The target is a putative beta-lactamase-inhibitor-like PepSY-like domain-containing protein from Bacteroidales.

Target sequence: MKKLLFLIFALIAFIPMARADKYTLDRDNLPVKAQEMITTYFPKAKISMIKVDKHLLKKTDYDVKLVNGTKIEFNNAGEWTSVDCKKKSVPTELVPKHIRRKVASSYPDATITRITKKSGGHIVGLSDGTELKFNLLGQLKKSSDSLDE

Starting minibinder: SYAEIEAAKRELRKTLNAASDSEDPLVRRAAQAAGEKLFRGPPEPPDEMEEEEREELERRQLEELRTLHADFRALLRQGVTDESLEAFIARLAQ

Structure prediction before any mutation:
Amino acid sequence: MKKLLFLIFALIAFIPMARADKYTLDRDNLPVKAQEMITTYFPKAKISMIKVDKHLLKKTDYDVKLVNGTKIEFNNAGEWTSVDCKKKSVPTELVPKHIRRKVASSYPDATITRITKKSGGHIVGLSDGTELKFNLLGQLKKSSDSLDE
Amino acid sequence: SYAEIEAAKRELRKTLNAASDSEDPLVRRAAQAAGEKLFRGPPEPPDEMEEEEREELERRQLEELRTLHADFRALLRQGVTDESLEAFIARLAQ
């Protein structure tokens, strides 16, 4: 019993070793793929802050805030998983064509201001506050009842 | 000014990054909370904003950054407990 209790204490002591996130302006903390994505799609923007999200049991991921307030999330490999341009449009090239067409036809007065990749498709935020969910087949799923008049 | 805001952010990042390596998990949690507040700070105001309005927003942002930094330093000096951490986090929500 004493050896088991010691092992339990050792495991508990190890758990509090999780680190808090780090904050930097140094682009070299980002994977090269993430740096290239920012340069390609936000060529005029400057990085305001990088949050390095360290996890005990997961790979490191990265949140980038640009000076204009745009926030981009990247996985460990440097692939973007979320883009939030606040009040501005997400660059067209980042949004799949079928999503752009559906938004243009169904919400002609709105722009796409946020897009998140998920394993089952995409979540898209519009300038009017509407949130749309698309599955992998490109079908719009009704996630919030924005059509309740 | 913008230069003062960037300097305040830089100094706060230095303090928070040092605290994130603390052996005390309550200090690390305080640093995480303060860092999230810093990260959520406002974007640069638009170019068409009037100069007087821009100056006011920058003054408020600078004051908020300096208050956050001062509150965090005060927390570290008095010692981080469950109670003082909870009070600190509650102030961040204001």

Every structure and outcome here comes from computed predictions, not from measurements.

The first step evaluates leucine in place of the binder's Arg28 and isoleucine in place of Glu36. This binder is predicted to bind far more weakly than the starting design, which remains the parent sequence. From helix 2, Arg28 rests against target Met17 and hydrogen-bonds to the backbone of target Ala18, while Glu36's backbone bonds to target Tyr23. Leucine cannot supply arginine's hydrogen bond, but the variant has no reliable pose, and either mutation could be responsible.

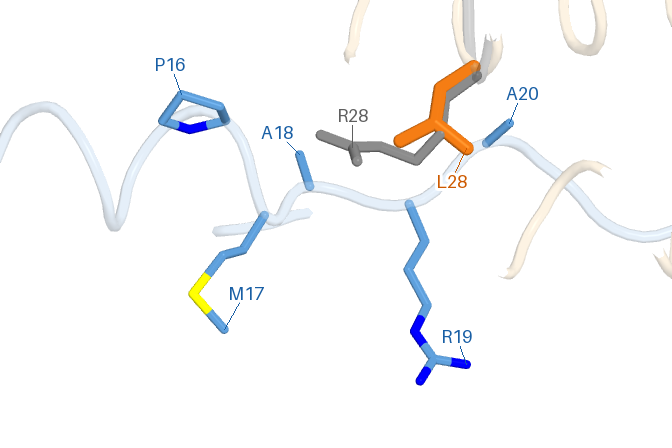
Leucine in place of Arg28, overlaid on the parent's pose near target Met17 and Ala18, with the old side chain gray, the new one orange and target residues blue. The close-ups each come from a single predicted structure, whose polar contacts are dashed; a bond that most other predictions lack is treated as absent in the text.

Introduce valine in place of Glu36 and lysine in place of Arg40, and what you get is a predicted decline in binding. Arg40, also on helix 2, only grazes target Lys65. The variant cannot be placed with confidence. Valine, like isoleucine, branches close to the backbone and suits helices less well than glutamate, which may contribute.

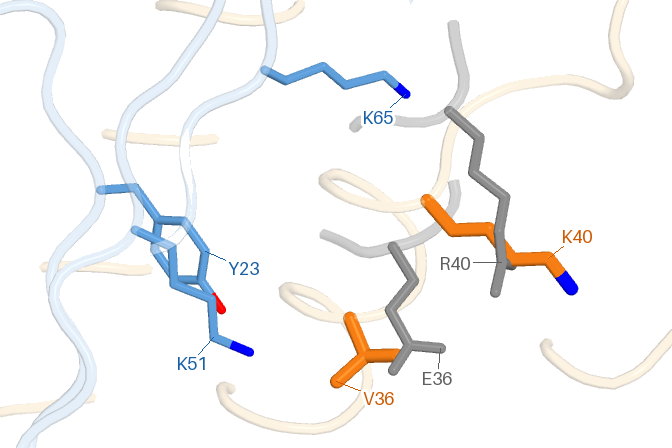
Valine in place of Glu36 and lysine in place of Arg40, with target Tyr23, Lys51 and Lys65.

With valine in place of Phe39, the modelled interaction suffers badly. This helix 2 ring lies against target Tyr23, Met49, Lys51, Asp63, Lys65 and Lys71, a strand surface where even the lysines offer hydrocarbon stems for packing. Valine yields no trustworthy pose and is probably too short to cover that patch.

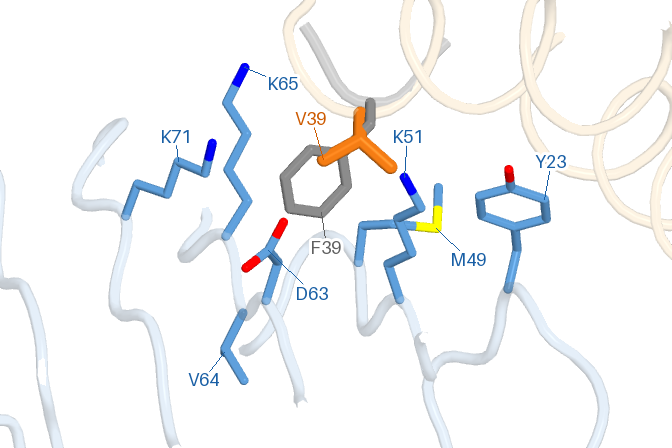
Valine in place of Phe39, among target Tyr23, Met49, Lys51 and Lys65.

Put simply, glutamine in place of Phe39 is expected to make the binder stick much less tightly. Again no dependable pose emerges. Glutamine reaches farther than valine, so length alone seems insufficient: a flexible, polar amide is a poor substitute for a flat, nonpolar ring.

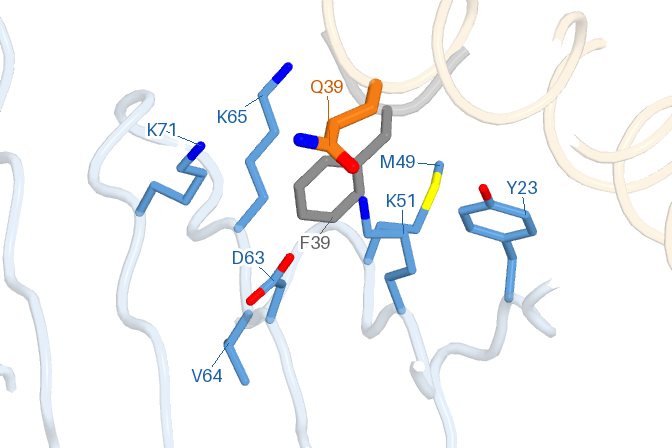
Glutamine in place of Phe39, overlaid on the parent's pose beside target Tyr23, Met49 and Lys65.

Next comes tryptophan in place of Phe39, predicted to bind about as strongly as the parent sequence. The larger ring keeps most of the same neighbors, and the backbone bond to target Lys65 survives. The pose shifts, with binder Arg13 gaining hydrogen bonds to target Ser48 and binder Asn17 switching its bond from target Tyr23 to Thr24. An aromatic ring appears to be what matters, and phenylalanine stays.

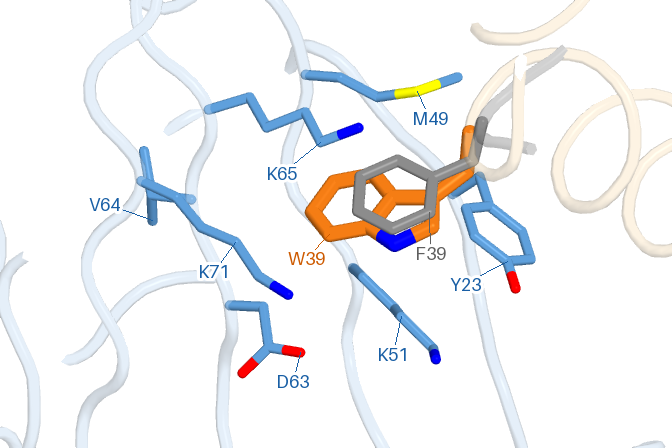
Tryptophan in place of Phe39, with the parent overlaid on the new pose near target Tyr23, Met49 and Val64.

Introduce serine in place of Arg40 and glutamate in place of Asp47, and predicted binding improves. Serine only brushes target Lys65 and Lys71, while loop position 47 has no steady contact before or after. Removing a positive charge near those lysines may ease repulsion, but neither mutation is tested alone. Both enter the parent sequence, despite losses that include binder Asp21's salt bridge to target Arg19.

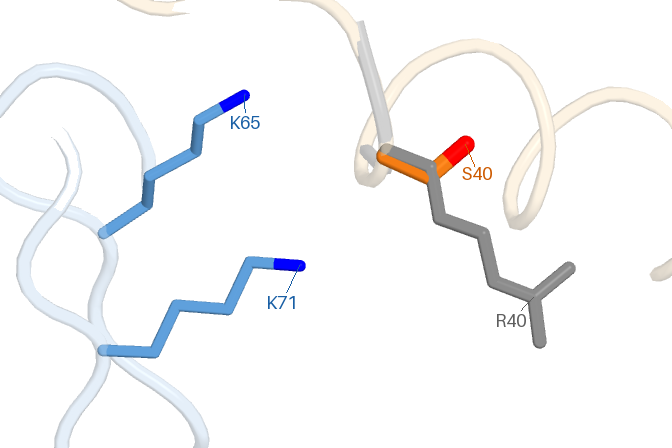
Serine in place of Arg40, with the parent overlaid on the new pose near target Lys65 and Lys71.

With lysine in place of Arg13 and alanine in place of Glu44, the computed interaction suffers greatly. In the parent, Arg13 on helix 1 leans on target Tyr23 and Leu25, and loop residue Glu44 pairs backbone to backbone with target Val67. Alanine could in principle keep that bond, and without a credible pose the contacts leave the drop unexplained.

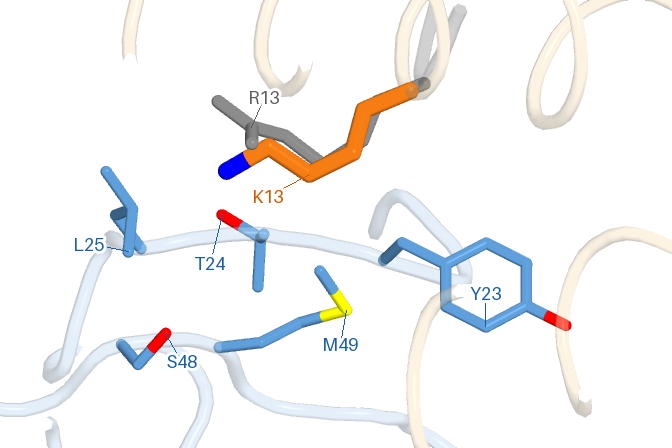
Lysine in place of Arg13, near target Tyr23, Leu25 and Met49.

Isoleucine in place of Leu16 makes the binder stick more tightly in the prediction. Leucine at this helix 1 position has no steady contact, whereas isoleucine nestles against target Tyr23, and binder Ser20 gains a hydrogen bond to the backbone of target Asp21. The two side chains are the same size, so shape probably makes the difference. The mutation is carried forward.

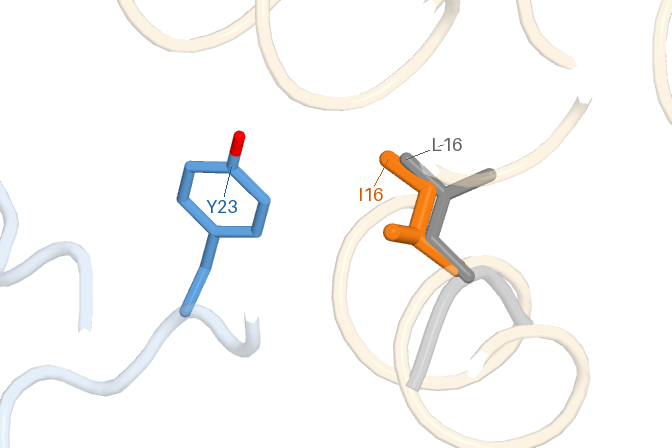
Isoleucine in place of Leu16, beside target Tyr23.

The next step evaluates alanine in place of Arg13. This binder is predicted to bind far more strongly than the parent sequence. Arginine touches target Tyr23, Leu25 and Met49, while alanine keeps only Tyr23. But the pose shifts: binder Lys9 now meets target Leu25 and bonds to the backbone of target Ser48, and binder Tyr2 reaches target Lys46, although some hydrogen bonds elsewhere are lost. A small side chain may let helix 1 settle more favorably against the strands. Alanine joins the parent sequence.

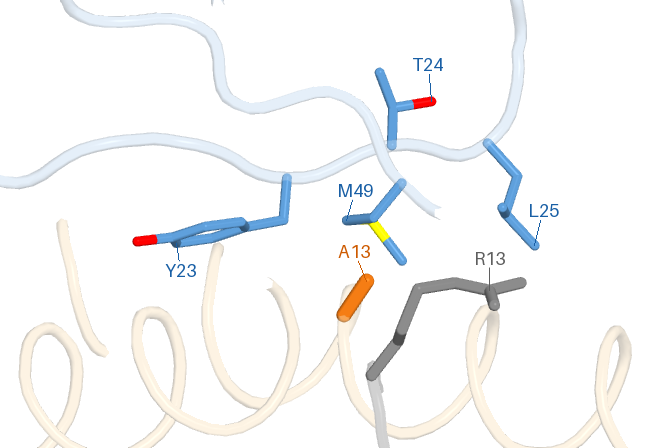
Alanine in place of Arg13, near target Tyr23, Leu25 and Met49.

Introduce methionine in place of Asn17 and valine in place of Ile89, and the result is a decline in predicted binding. Methionine still touches target Lys22 but loses asparagine's hydrogen bond to the backbone of target Tyr23, and other polar links nearby disappear too. Position 89, on helix 4, makes no steady contact either way. That points toward position 17, though the pairing prevents a firm conclusion.

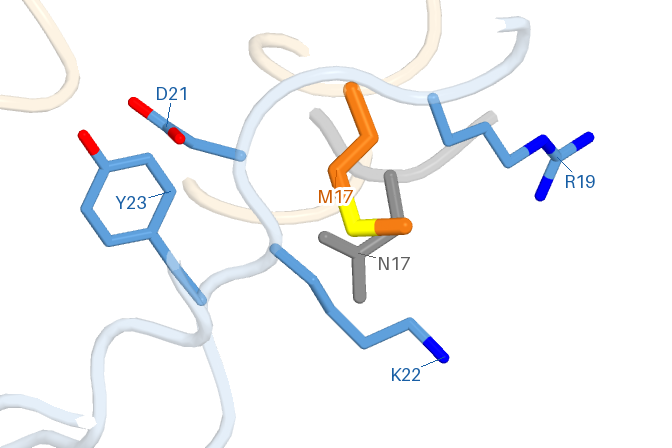
Methionine in place of Asn17, beside target Lys22 and Tyr23.

With phenylalanine in place of the binder's Asp21, the modelled interaction is essentially unaffected. This helix 1 position exchanges a salt bridge to target Lys22 for packing against target Arg19, while binder Arg28 and Gln32 lose hydrogen bonds. The new packing may offset those losses. Aspartate stays.

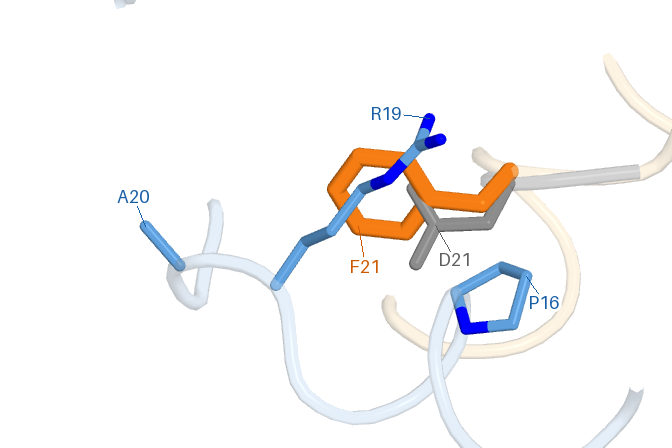
Phenylalanine in place of binder Asp21, with the parent overlaid on the new pose near target Pro16, Arg19 and Ala20.

Put simply, threonine in place of Glu44 is expected to leave the binder sticking much as before. In the current parent, glutamate only skims target Asn68, Lys86 and Lys88. Threonine sits against target Asn68 and bonds to the backbone there and at Gly69. Such loop bonds may do little more than replace bonds to water, and the mutation is not kept.

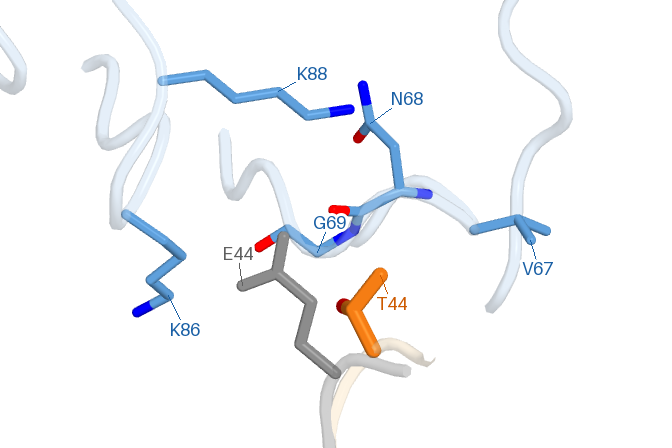
Threonine in place of Glu44, near target Asn68, Gly69, Lys86 and Lys88.

Phenylalanine in place of Tyr2 gives a binder predicted to bind about as strongly as the parent sequence. Both rings, at the start of helix 1, lie against target Lys46 and Val67, suggesting that the hydroxyl adds little. The parent keeps tyrosine.

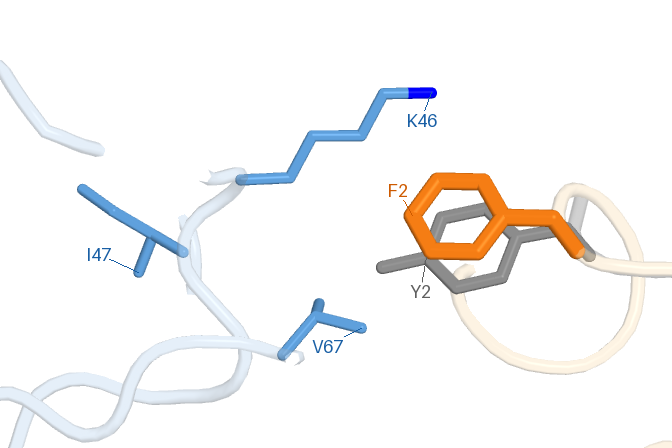
Phenylalanine in place of Tyr2, beside target Lys46, Ile47 and Val67.

Introduce phenylalanine in place of Gly35 and glutamine in place of Glu36, and you get a steep predicted decline. Glycine hardly reaches target Tyr23, while the new ring presses on both Tyr23 and Lys51. Glutamine loses the salt bridge that Glu36 makes to that lysine. The pose shifts, and binder Lys9 loses contacts with target Ser48 and Met49. Crowding, the missing charge or both could be the cause.

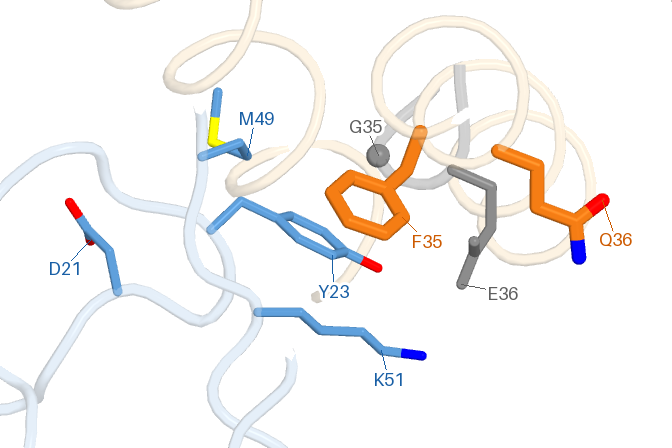
Phenylalanine in place of Gly35 and glutamine in place of Glu36, with target Asp21, Tyr23, Met49 and Lys51.

With lysine in place of Ile89, the computed interaction is largely unchanged. Neither side chain makes steady contact with the target, which probably explains why a new charge matters so little. Isoleucine is retained.

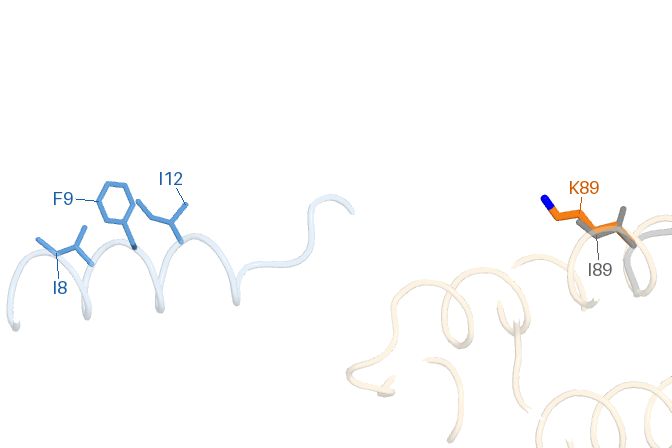
Lysine in place of Ile89, with target Ile8, Phe9 and Ile12.

Glutamate in place of the binder's Asp21 is predicted to leave it sticking about as tightly as before. The longer acid keeps the salt bridge to target Lys22 and adds packing against it, but binder Arg28 and Gln32 lose hydrogen bonds, perhaps cancelling any gain. The parent sequence is unchanged.

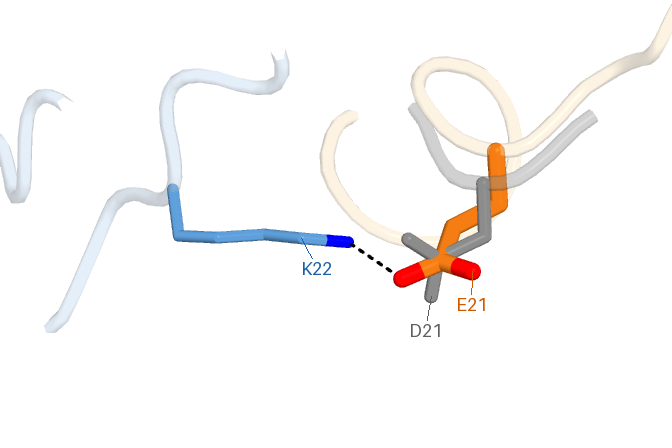
Glutamate in place of binder Asp21, beside target Lys22.

Another step evaluates tyrosine in place of Ala13 and lysine in place of Glu36. This binder is predicted to bind far more weakly than the parent sequence. Tyrosine reaches beyond target Tyr23 to Thr24, Leu25 and Met49, and bonds to the backbone of target Ser48, yet the pose shifts and binder Lys9 parts from Met49. Lysine at 36 gives up the salt bridge to target Lys51. Renewed bulk and reversed charge are both plausible causes, and this step cannot separate them.

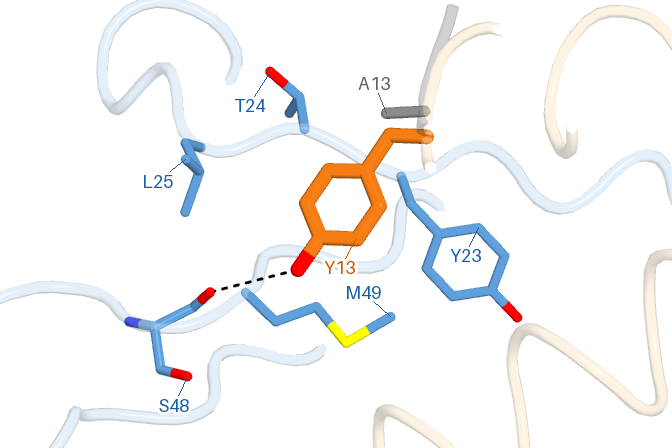
Tyrosine in place of Ala13, among target Tyr23, Thr24, Leu25, Ser48 and Met49.

The best design overall carries alanine in place of Arg13, isoleucine in place of Leu16, serine in place of Arg40 and glutamate in place of Asp47. It is predicted to bind far better than the start, with a confidently modelled interface.

Final sequence: SYAEIEAAKRELAKTINAASDSEDPLVRRAAQAAGEKLFSGPPEPPEEMEEEEREELERRQLEELRTLHADFRALLRQGVTDESLEAFIARLAQ

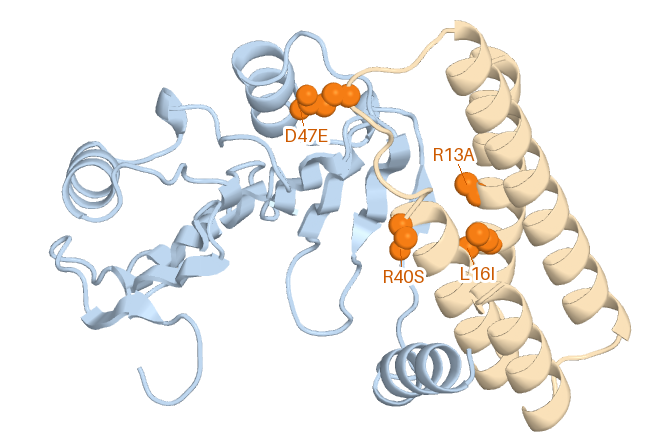
The final complex, with the target pale blue, the binder pale orange and side chains that differ from the start as orange spheres.

Against this target, the predictions favor an aromatic ring at binder position 39, either phenylalanine or tryptophan, covering the strand surface around target Tyr23, Met49 and Lys65. On helix 1, they favor a small alanine at 13 and isoleucine at 16, both against target Tyr23, in a pose that brings binder Lys9 to target Leu25 and Ser48. Around that core, the best design keeps Asn17 bonded to the target backbone and Glu36 paired with target Lys51, and has a neutral serine at 40, though the evidence for these comes only from paired mutations. Binder positions 2, 21, 44 and 89 tolerate the single substitutions tried.

The clearest things to avoid are losing the ring at 39 and keeping arginine at 13. Less certainly, the predictions also disfavor other bulky residues at 13, a large ring at 35, and giving up Asn17, Arg28 or Glu36. Extra contacts at one position do not guarantee a better prediction, so judge each mutation by how the whole binder sits.